# Fitting a nanobody to a ParE-like toxin

How do you cover a greasy patch of protein when charged side chains lie all around it? This site on a bacterial ParE-like toxin domain-containing protein mixes both kinds of surface. Burying hydrocarbon usually pays, while taking water away from a charge costs energy.

Target sequence: MISHTTDRFRKALKELPDHIQHQAKVAFELWKKNPYHPSLRFKQIHSSKPIYSVRIGRGYRAIGVQEDEVMIWFWIGSHADYDKLITQI

Starting nanobody: QVQLQESGGGLVQAGGSLRLSCAASGSYLFLSTMDWDRQAPGKQRELVATIDIIGYTNYADSVKGRFTISRDNAKNTVYLQMNSLKPEDTAVYYCNAQDAVSLREDYKYWGQGTQVTVSS

This is the structural model for those sequences.
Amino acid sequence: MISHTTDRFRKALKELPDHIQHQAKVAFELWKKNPYHPSLRFKQIHSSKPIYSVRIGRGYRAIGVQEDEVMIWFWIGSHADYDKLITQI
Amino acid sequence: QVQLQESGGGLVQAGGSLRLSCAASGSYLFLSTMDWDRQAPGKQRELVATIDIIGYTNYADSVKGRFTISRDNAKNTVYLQMNSLKPEDTAVYYCNAQDAVSLREDYKYWGQGTQVTVSS
Repeated sequence: MISHTTDRFRKALKELPDHIQHQAKVAFELWKKNPYHPSLRFKQIHSSKPIYSVRIGRGYRAIGVQEDEVMIWFWIGSHADYDKLITQI
Repeated sequence: QVQLQESGGGLVQAGGSLRLSCAASGSYLFLSTMDWDRQAPGKQRELVATIDIIGYTNYADSVKGRFTISRDNAKNTVYLQMNSLKPEDTAVYYCNAQDAVSLREDYKYWGQGTQVTVSS
């Protein structure tokens, strides 16, 4: 499965602390090798649509949508903001 | 194929209320930041209200306390409740969104607009 990021994702990532940016890079490299590695907490977060999340360090998550053979990462944020987001979808 | 269609505009007396709707079609628009903008004759388009994907809202100072943006993700629709309308609120109101999952850089989709006219 191929991984892409949106411009909005990249802008949001750049606004996070440098260590979180590094942890995101490590998480995505791990996801490419083994998306079901336990540390990633990779899971579908919408009941019917192919929307997924992964853990980034202890306090952050990223969200992507799968279209065909491509994962498009479009959101990254704190776990608190993630909790609010999942109640909206 | 993202499409946005505004409705609910019209003529109203000052002090009155209108509710604008923006019906959206597209696979993942419910994940997008959605905005209402307006443009009065001879003026530049201005941001009126925004609602992000986690539900946070923001408003132009000129409409704070009078206008409320909301969304119904089940209907894929965004609303602008406009209360205590003033003649200076007269404008064409546009909804717009960036498709959350688009790989295109910062591209926004715009509706056709709906006219709001506030008479004194």

Every structure and outcome here is computed, not measured. Numbering runs sequentially along each chain, with no antibody scheme. Residues belong to the nanobody unless marked as the target's.

## 1. Tyr28→Met

Problem: Does Tyr28→Met help the nanobody engage the target?

Solution: No, predicted binding worsens. In CDR1, the first binding loop, Tyr28 rests against target Lys49, Ile51 and Val65. With methionine, no reliable bound arrangement emerges, perhaps because a flexible chain cannot replace the broad phenol ring. The starting design remains the running best.

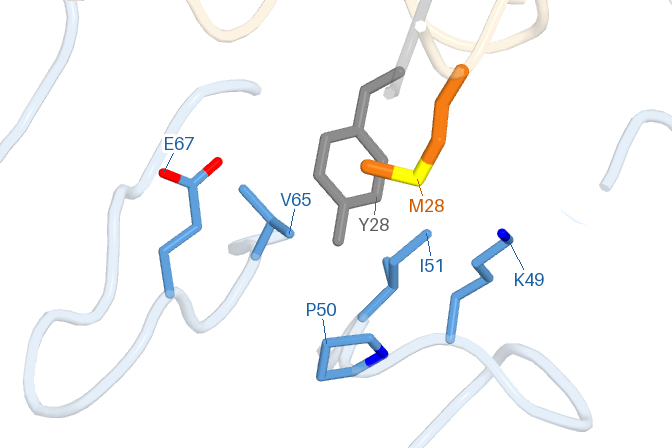
Tyr28→Met near target Lys49, Ile51 and Val65, with the old side chain gray, the new one orange and target residues blue. Each close-up shows one of several predicted models, with close polar atoms joined by dashes; only those that persist from model to model count as bonds in the text.

## 2. Ser32→Lys and Thr33→Val

Problem: Do Ser32→Lys and Thr33→Val make the nanobody stick better?

Solution: No, modelled binding is worse. In CDR1, Ser32 has no lasting contact and Thr33 grazes target Arg8. The variant cannot be placed with confidence. Adding positive charge or losing a hydroxyl near that arginine could be responsible.

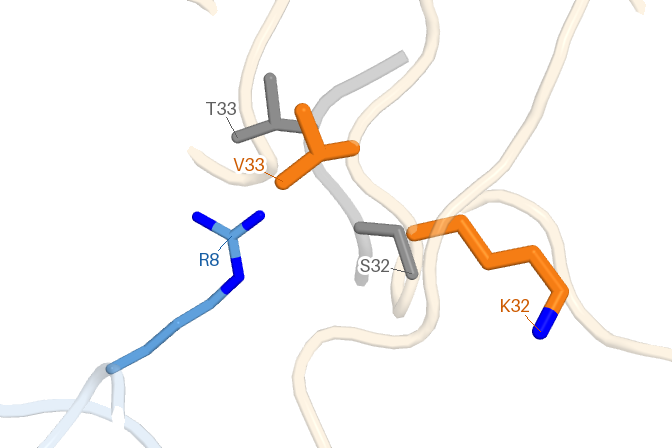
Ser32→Lys and Thr33→Val beside target Arg8.

## 3. Asp106→Glu

Problem: Is the Asp106→Glu design stronger or weaker than the running best?

Solution: Neither; predicted binding is about equal, and the mutation is dropped. Both versions of this CDR3 residue put a negative charge near target Asp7, so any repulsion probably persists.

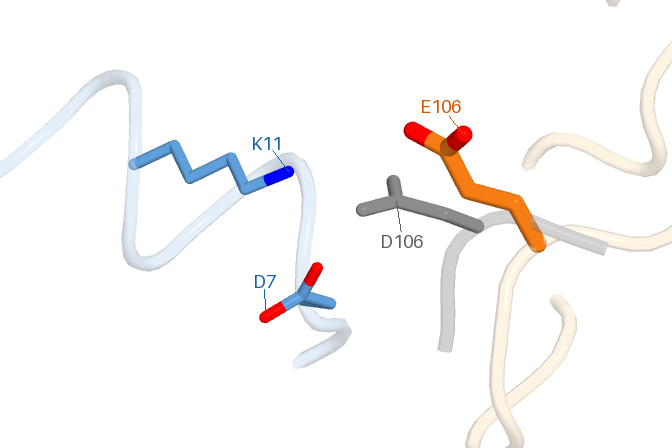
Asp106→Glu near target Asp7 and Lys11.

## 4. Leu29→Ile and Ile54→Leu

Problem: Suppose Leu29→Ile and Ile54→Leu are present. Is the binder poorer?

Solution: No, it is predicted to be better and becomes the running best. In CDR2, Leu54 keeps isoleucine's contacts with target Asp81 and Leu85, adding packing and a backbone hydrogen bond to target Lys84. Position 29 makes no steady contact either way. Moving the branch at 54 plausibly improves the fit, though neither mutation is tested alone.

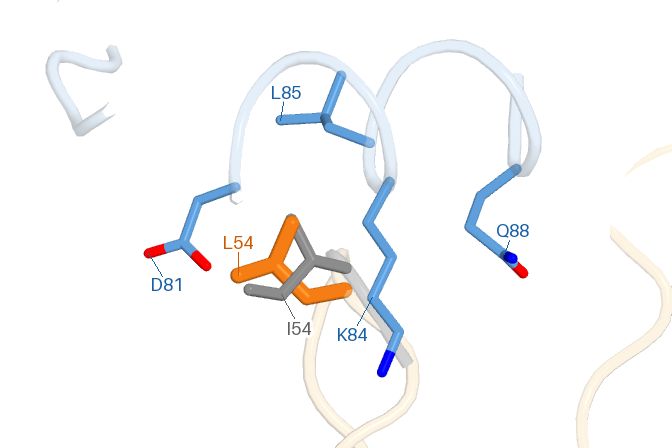
Ile54→Leu beside target Asp81, Lys84 and Leu85.

## 5. Val101→Ile

Problem: Is Val101→Ile beneficial?

Solution: No, it makes little predicted difference here, so valine stays. Both hydrophobic side chains reach from CDR3 to target Val65 and Phe74.

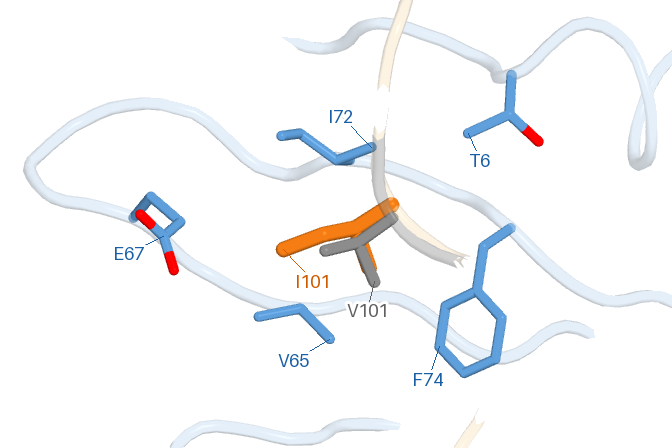
Val101→Ile near target Val65, Ile72 and Phe74.

## 6. Ser27→Thr and Leu103→Ile

Problem: Do Ser27→Thr and Leu103→Ile tighten the grip?

Solution: No, predicted binding is far worse. Position 27 loses its faint touch on target Lys49. In CDR3, Leu103 spans target His4 and Thr6, whereas isoleucine reaches only the histidine. Tyr28 also stops packing against target Val65, and Leu54 against target Lys84. Both new residues branch close to the backbone, which may disturb how the loops sit.

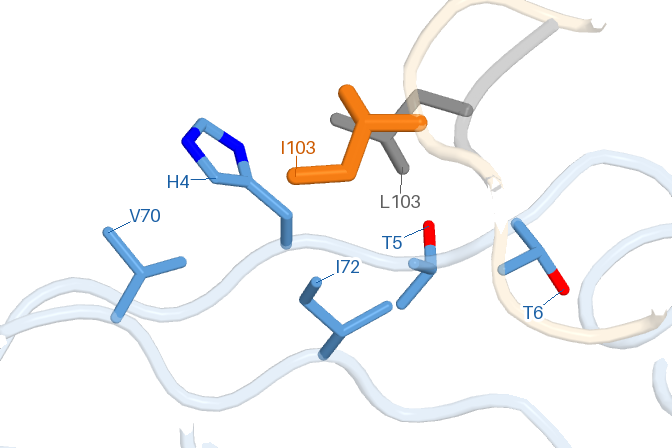
Leu103→Ile near target His4, Thr5 and Thr6.

## 7. Tyr28→Gly and Gln98→Trp

Problem: Do Tyr28→Gly and Gln98→Trp give a stronger binder or a weaker one?

Solution: A far weaker one, by prediction, with no dependable bound structure. Glycine removes the ring lying against target Lys49, Ile51 and Val65, while tryptophan adds bulk where CDR3's Gln98 brushes target Arg8. Either could do harm.

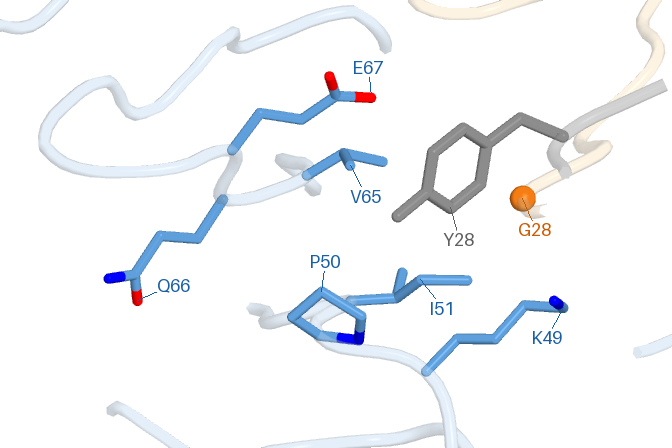
Tyr28→Gly laid onto the earlier design's pose, near target Lys49, Ile51 and Val65.

## 8. Tyr28→Phe and Ser102→Asn

Problem: Would Tyr28→Phe with Ser102→Asn make a poorer binder?

Solution: Yes, a far poorer one in the prediction, and its placement is uncertain. Phenylalanine keeps the ring that meets target Lys49, Ile51 and Val65 but lacks the hydroxyl. That group may matter, or asparagine may fit badly where CDR3's Ser102 skims target Thr6.

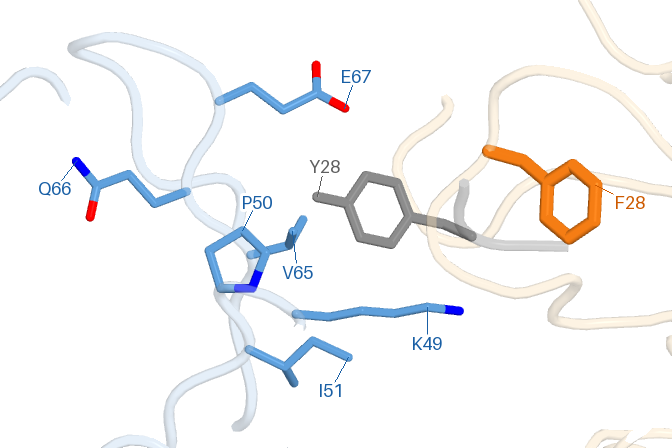
Tyr28→Phe near target Lys49, Ile51, Val65 and Glu67.

## 9. Tyr28→Glu and Ile53→Tyr

Problem: Can Tyr28→Glu with Ile53→Tyr be counted as helpful?

Solution: No, the pair is predicted to be very harmful, and no convincing complex emerges. Glutamate might pair with target Lys49, but seems ill suited to the hydrophobic neighbours that tyrosine covers. In CDR2, tyrosine may be too large where Ile53 meets target Leu85.

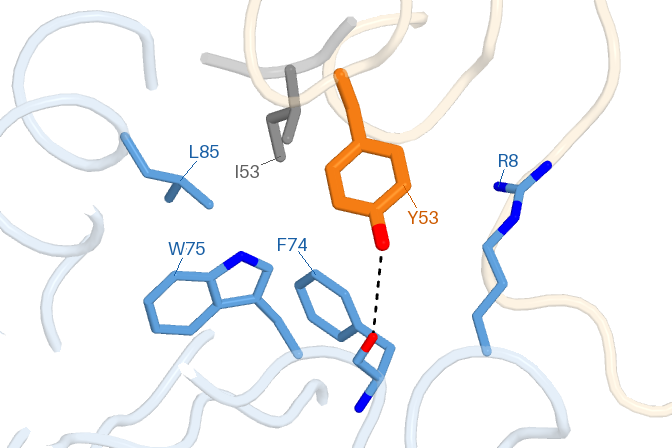
Ile53→Tyr near target Arg8, Phe74, Trp75 and Leu85.

## 10. Asp99→Ser and Glu105→Ser

Problem: Does the nanobody hold on better with Asp99→Ser and Glu105→Ser?

Solution: Yes, predicted binding improves, and both CDR3 mutations join the running best. Glu105 presses against target Asp7, acid against acid, while neutral Ser105 only grazes target Asp7 and Arg8. Position 99 has no steady contact before or after. Reduced repulsion plausibly outweighs Leu103's lost contact with target His4, though each mutation's share is unknown.

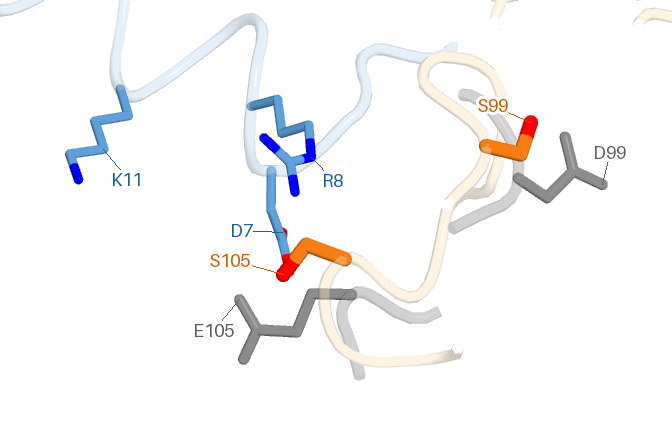
Asp99→Ser and Glu105→Ser with target Asp7, Arg8 and Lys11.

## 11. Phe30→Arg and Leu54→Glu

Problem: Which describes the design with Phe30→Arg and Leu54→Glu, stronger or weaker?

Solution: Weaker, as modelled. CDR1's Phe30 nestles among target His46, Lys49, Ile51 and Ile89. Arginine instead lies along target Gln88 and Ile89 and hydrogen bonds to the backbone of target Leu85 and Gln88. Glu54 trades leucine's helix packing for a hydrogen bond to target Trp75.

The nanobody shifts, moving Ile53 from target Leu85 to target Arg8 and Phe74. Leu103 regains target His4, but Tyr28 and Tyr56 lose some packing. The new hydrogen bonds apparently cannot repay the lost hydrophobic fit.

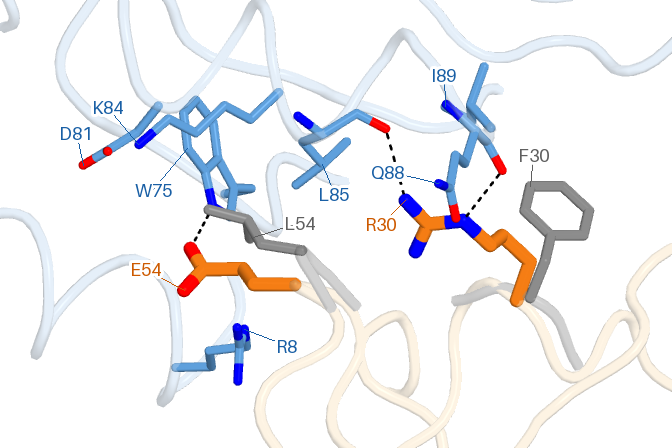
Phe30→Arg and Leu54→Glu near target Trp75, Leu85, Gln88 and Ile89.

## 12. Gln98→Tyr

Problem: Suppose Gln98→Tyr is added. Does binding suffer?

Solution: Yes, it is predicted to weaken. In the running best, Gln98 hydrogen bonds to target Arg8, whereas tyrosine only leans on it. That bond seems worth more than the backbone hydrogen bond Ser105 gains with target Asp7.

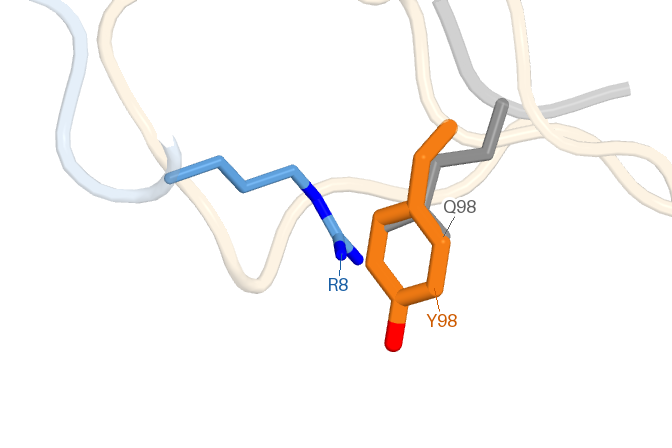
Gln98→Tyr beside target Arg8.

## 13. Ala100→Leu

Problem: Does Ala100→Leu benefit the interface?

Solution: No, computed binding declines. CDR3's Ala100 lightly touches target Thr6, Arg8 and Phe74. Leucine packs against the arginine, as Gln98 now does too. Added contact alone does not explain the decline, though crowding a charge with hydrocarbon might.

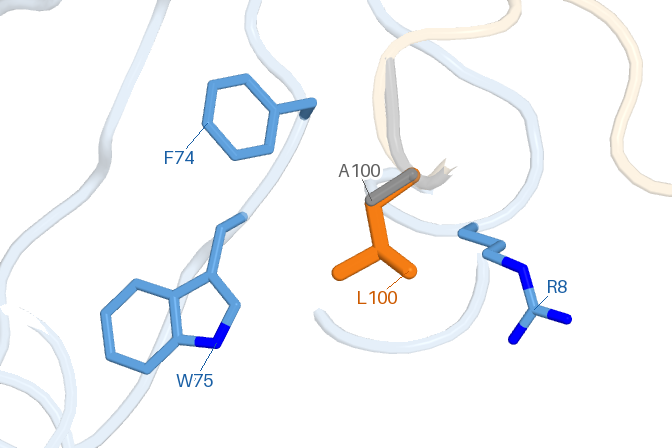
Ala100→Leu near target Arg8, Phe74 and Trp75.

## 14. Ile29→Leu and Phe30→Glu

Problem: Do Ile29→Leu and Phe30→Glu improve the hold?

Solution: No, they are expected to loosen it. Position 29 still lacks a steady partner. Glu30 forms a salt bridge with target Lys49 and keeps target Ile89, but loses target His46 and Ile51. The charge pair probably cannot replace the ring, although the reversion at 29 may contribute.

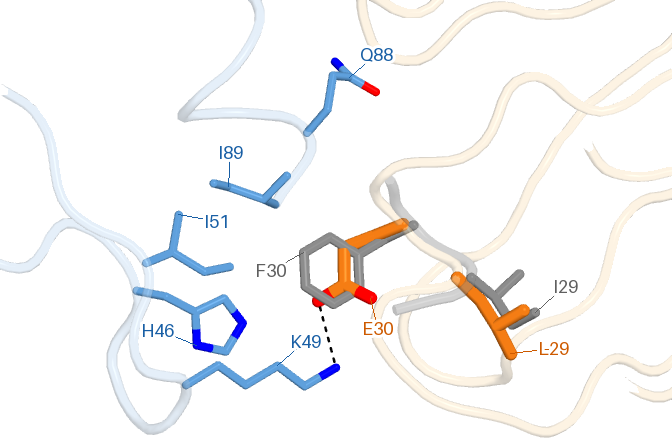
Ile29→Leu and Phe30→Glu with target His46, Lys49, Ile51 and Ile89.

## 15. Phe30→Trp

Problem: Is the Phe30→Trp design stronger or weaker than the running best?

Solution: Far weaker, according to the prediction. Tryptophan keeps phenylalanine's partners, target His46, Lys49, Ile51 and Ile89, and Gln98 adds packing against target Arg8. These contacts do not explain the drop; the larger ring may fit with strain.

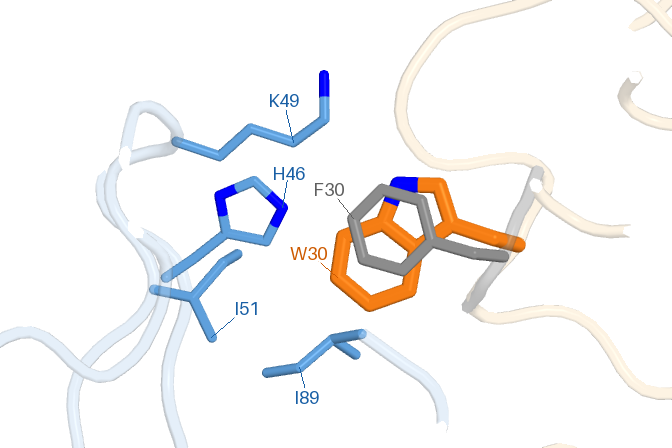
Phe30→Trp among target His46, Lys49, Ile51 and Ile89.

## 16. Val101→Ile

Problem: Would Val101→Ile make the current running best a poorer binder?

Solution: No, a better one by prediction, so it is kept. Isoleucine meets target Val65 and Phe74 just as valine does, leaving the gain unexplained by contacts. The same mutation is neutral in design 5, so the serines since added at 99 and 105 may let CDR3 seat the extra carbon better.

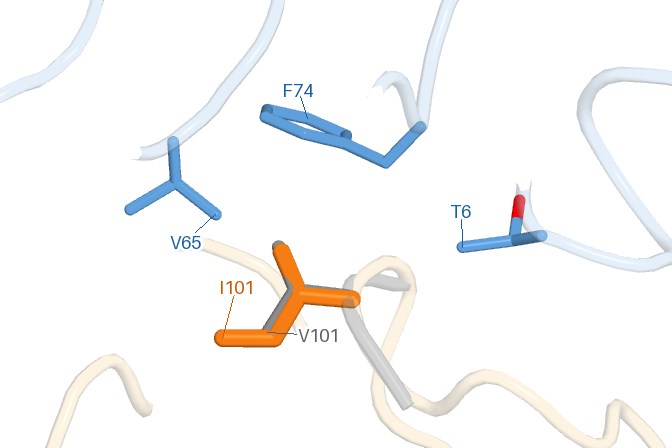
Val101→Ile near target Thr6, Val65 and Phe74.

## The resulting nanobody

Design 16 is the overall best, carrying Leu29→Ile, Ile54→Leu, Asp99→Ser, Val101→Ile and Glu105→Ser. It is predicted to bind far better than the start, with moderate confidence in the modelled interface.

Final sequence: QVQLQESGGGLVQAGGSLRLSCAASGSYIFLSTMDWDRQAPGKQRELVATIDILGYTNYADSVKGRFTISRDNAKNTVYLQMNSLKPEDTAVYYCNAQSAISLRSDYKYWGQGTQVTVSS

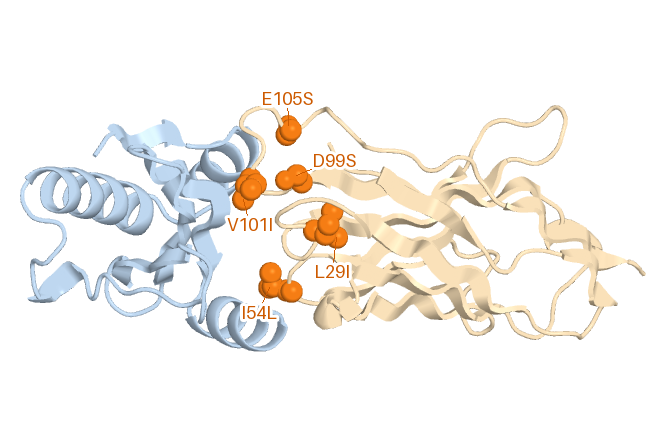
The final complex, with the target pale blue, the nanobody pale orange and side chains that differ from the start as orange spheres.

## What this target wants

The predictions favor closely fitted aromatics in CDR1: Tyr28 against target Lys49, Ile51 and Val65, and Phe30 against target His46, Ile51 and Ile89. Aliphatic side chains cover much of the rest. Leu31 and Ile101 meet target Phe74, Ile53 and Leu54 meet target Leu85, and Leu103 meets target Thr6.

Uncharged polar groups supply the modelled hydrogen bonds: Gln98 to target Arg8, Tyr56 to target Asp81, and framework Asn73 to the backbone of target Gln88. Near target Asp7, the predictions prefer serines at 99 and 105, tested together, to the original acids.

They disfavor replacing Tyr28, enlarging Phe30, adding bulk at 98 or 100, and the combinations that put charge at 30 or 54. Small changes in branching or length deserve a careful look, since their predicted value can depend on the surrounding loop.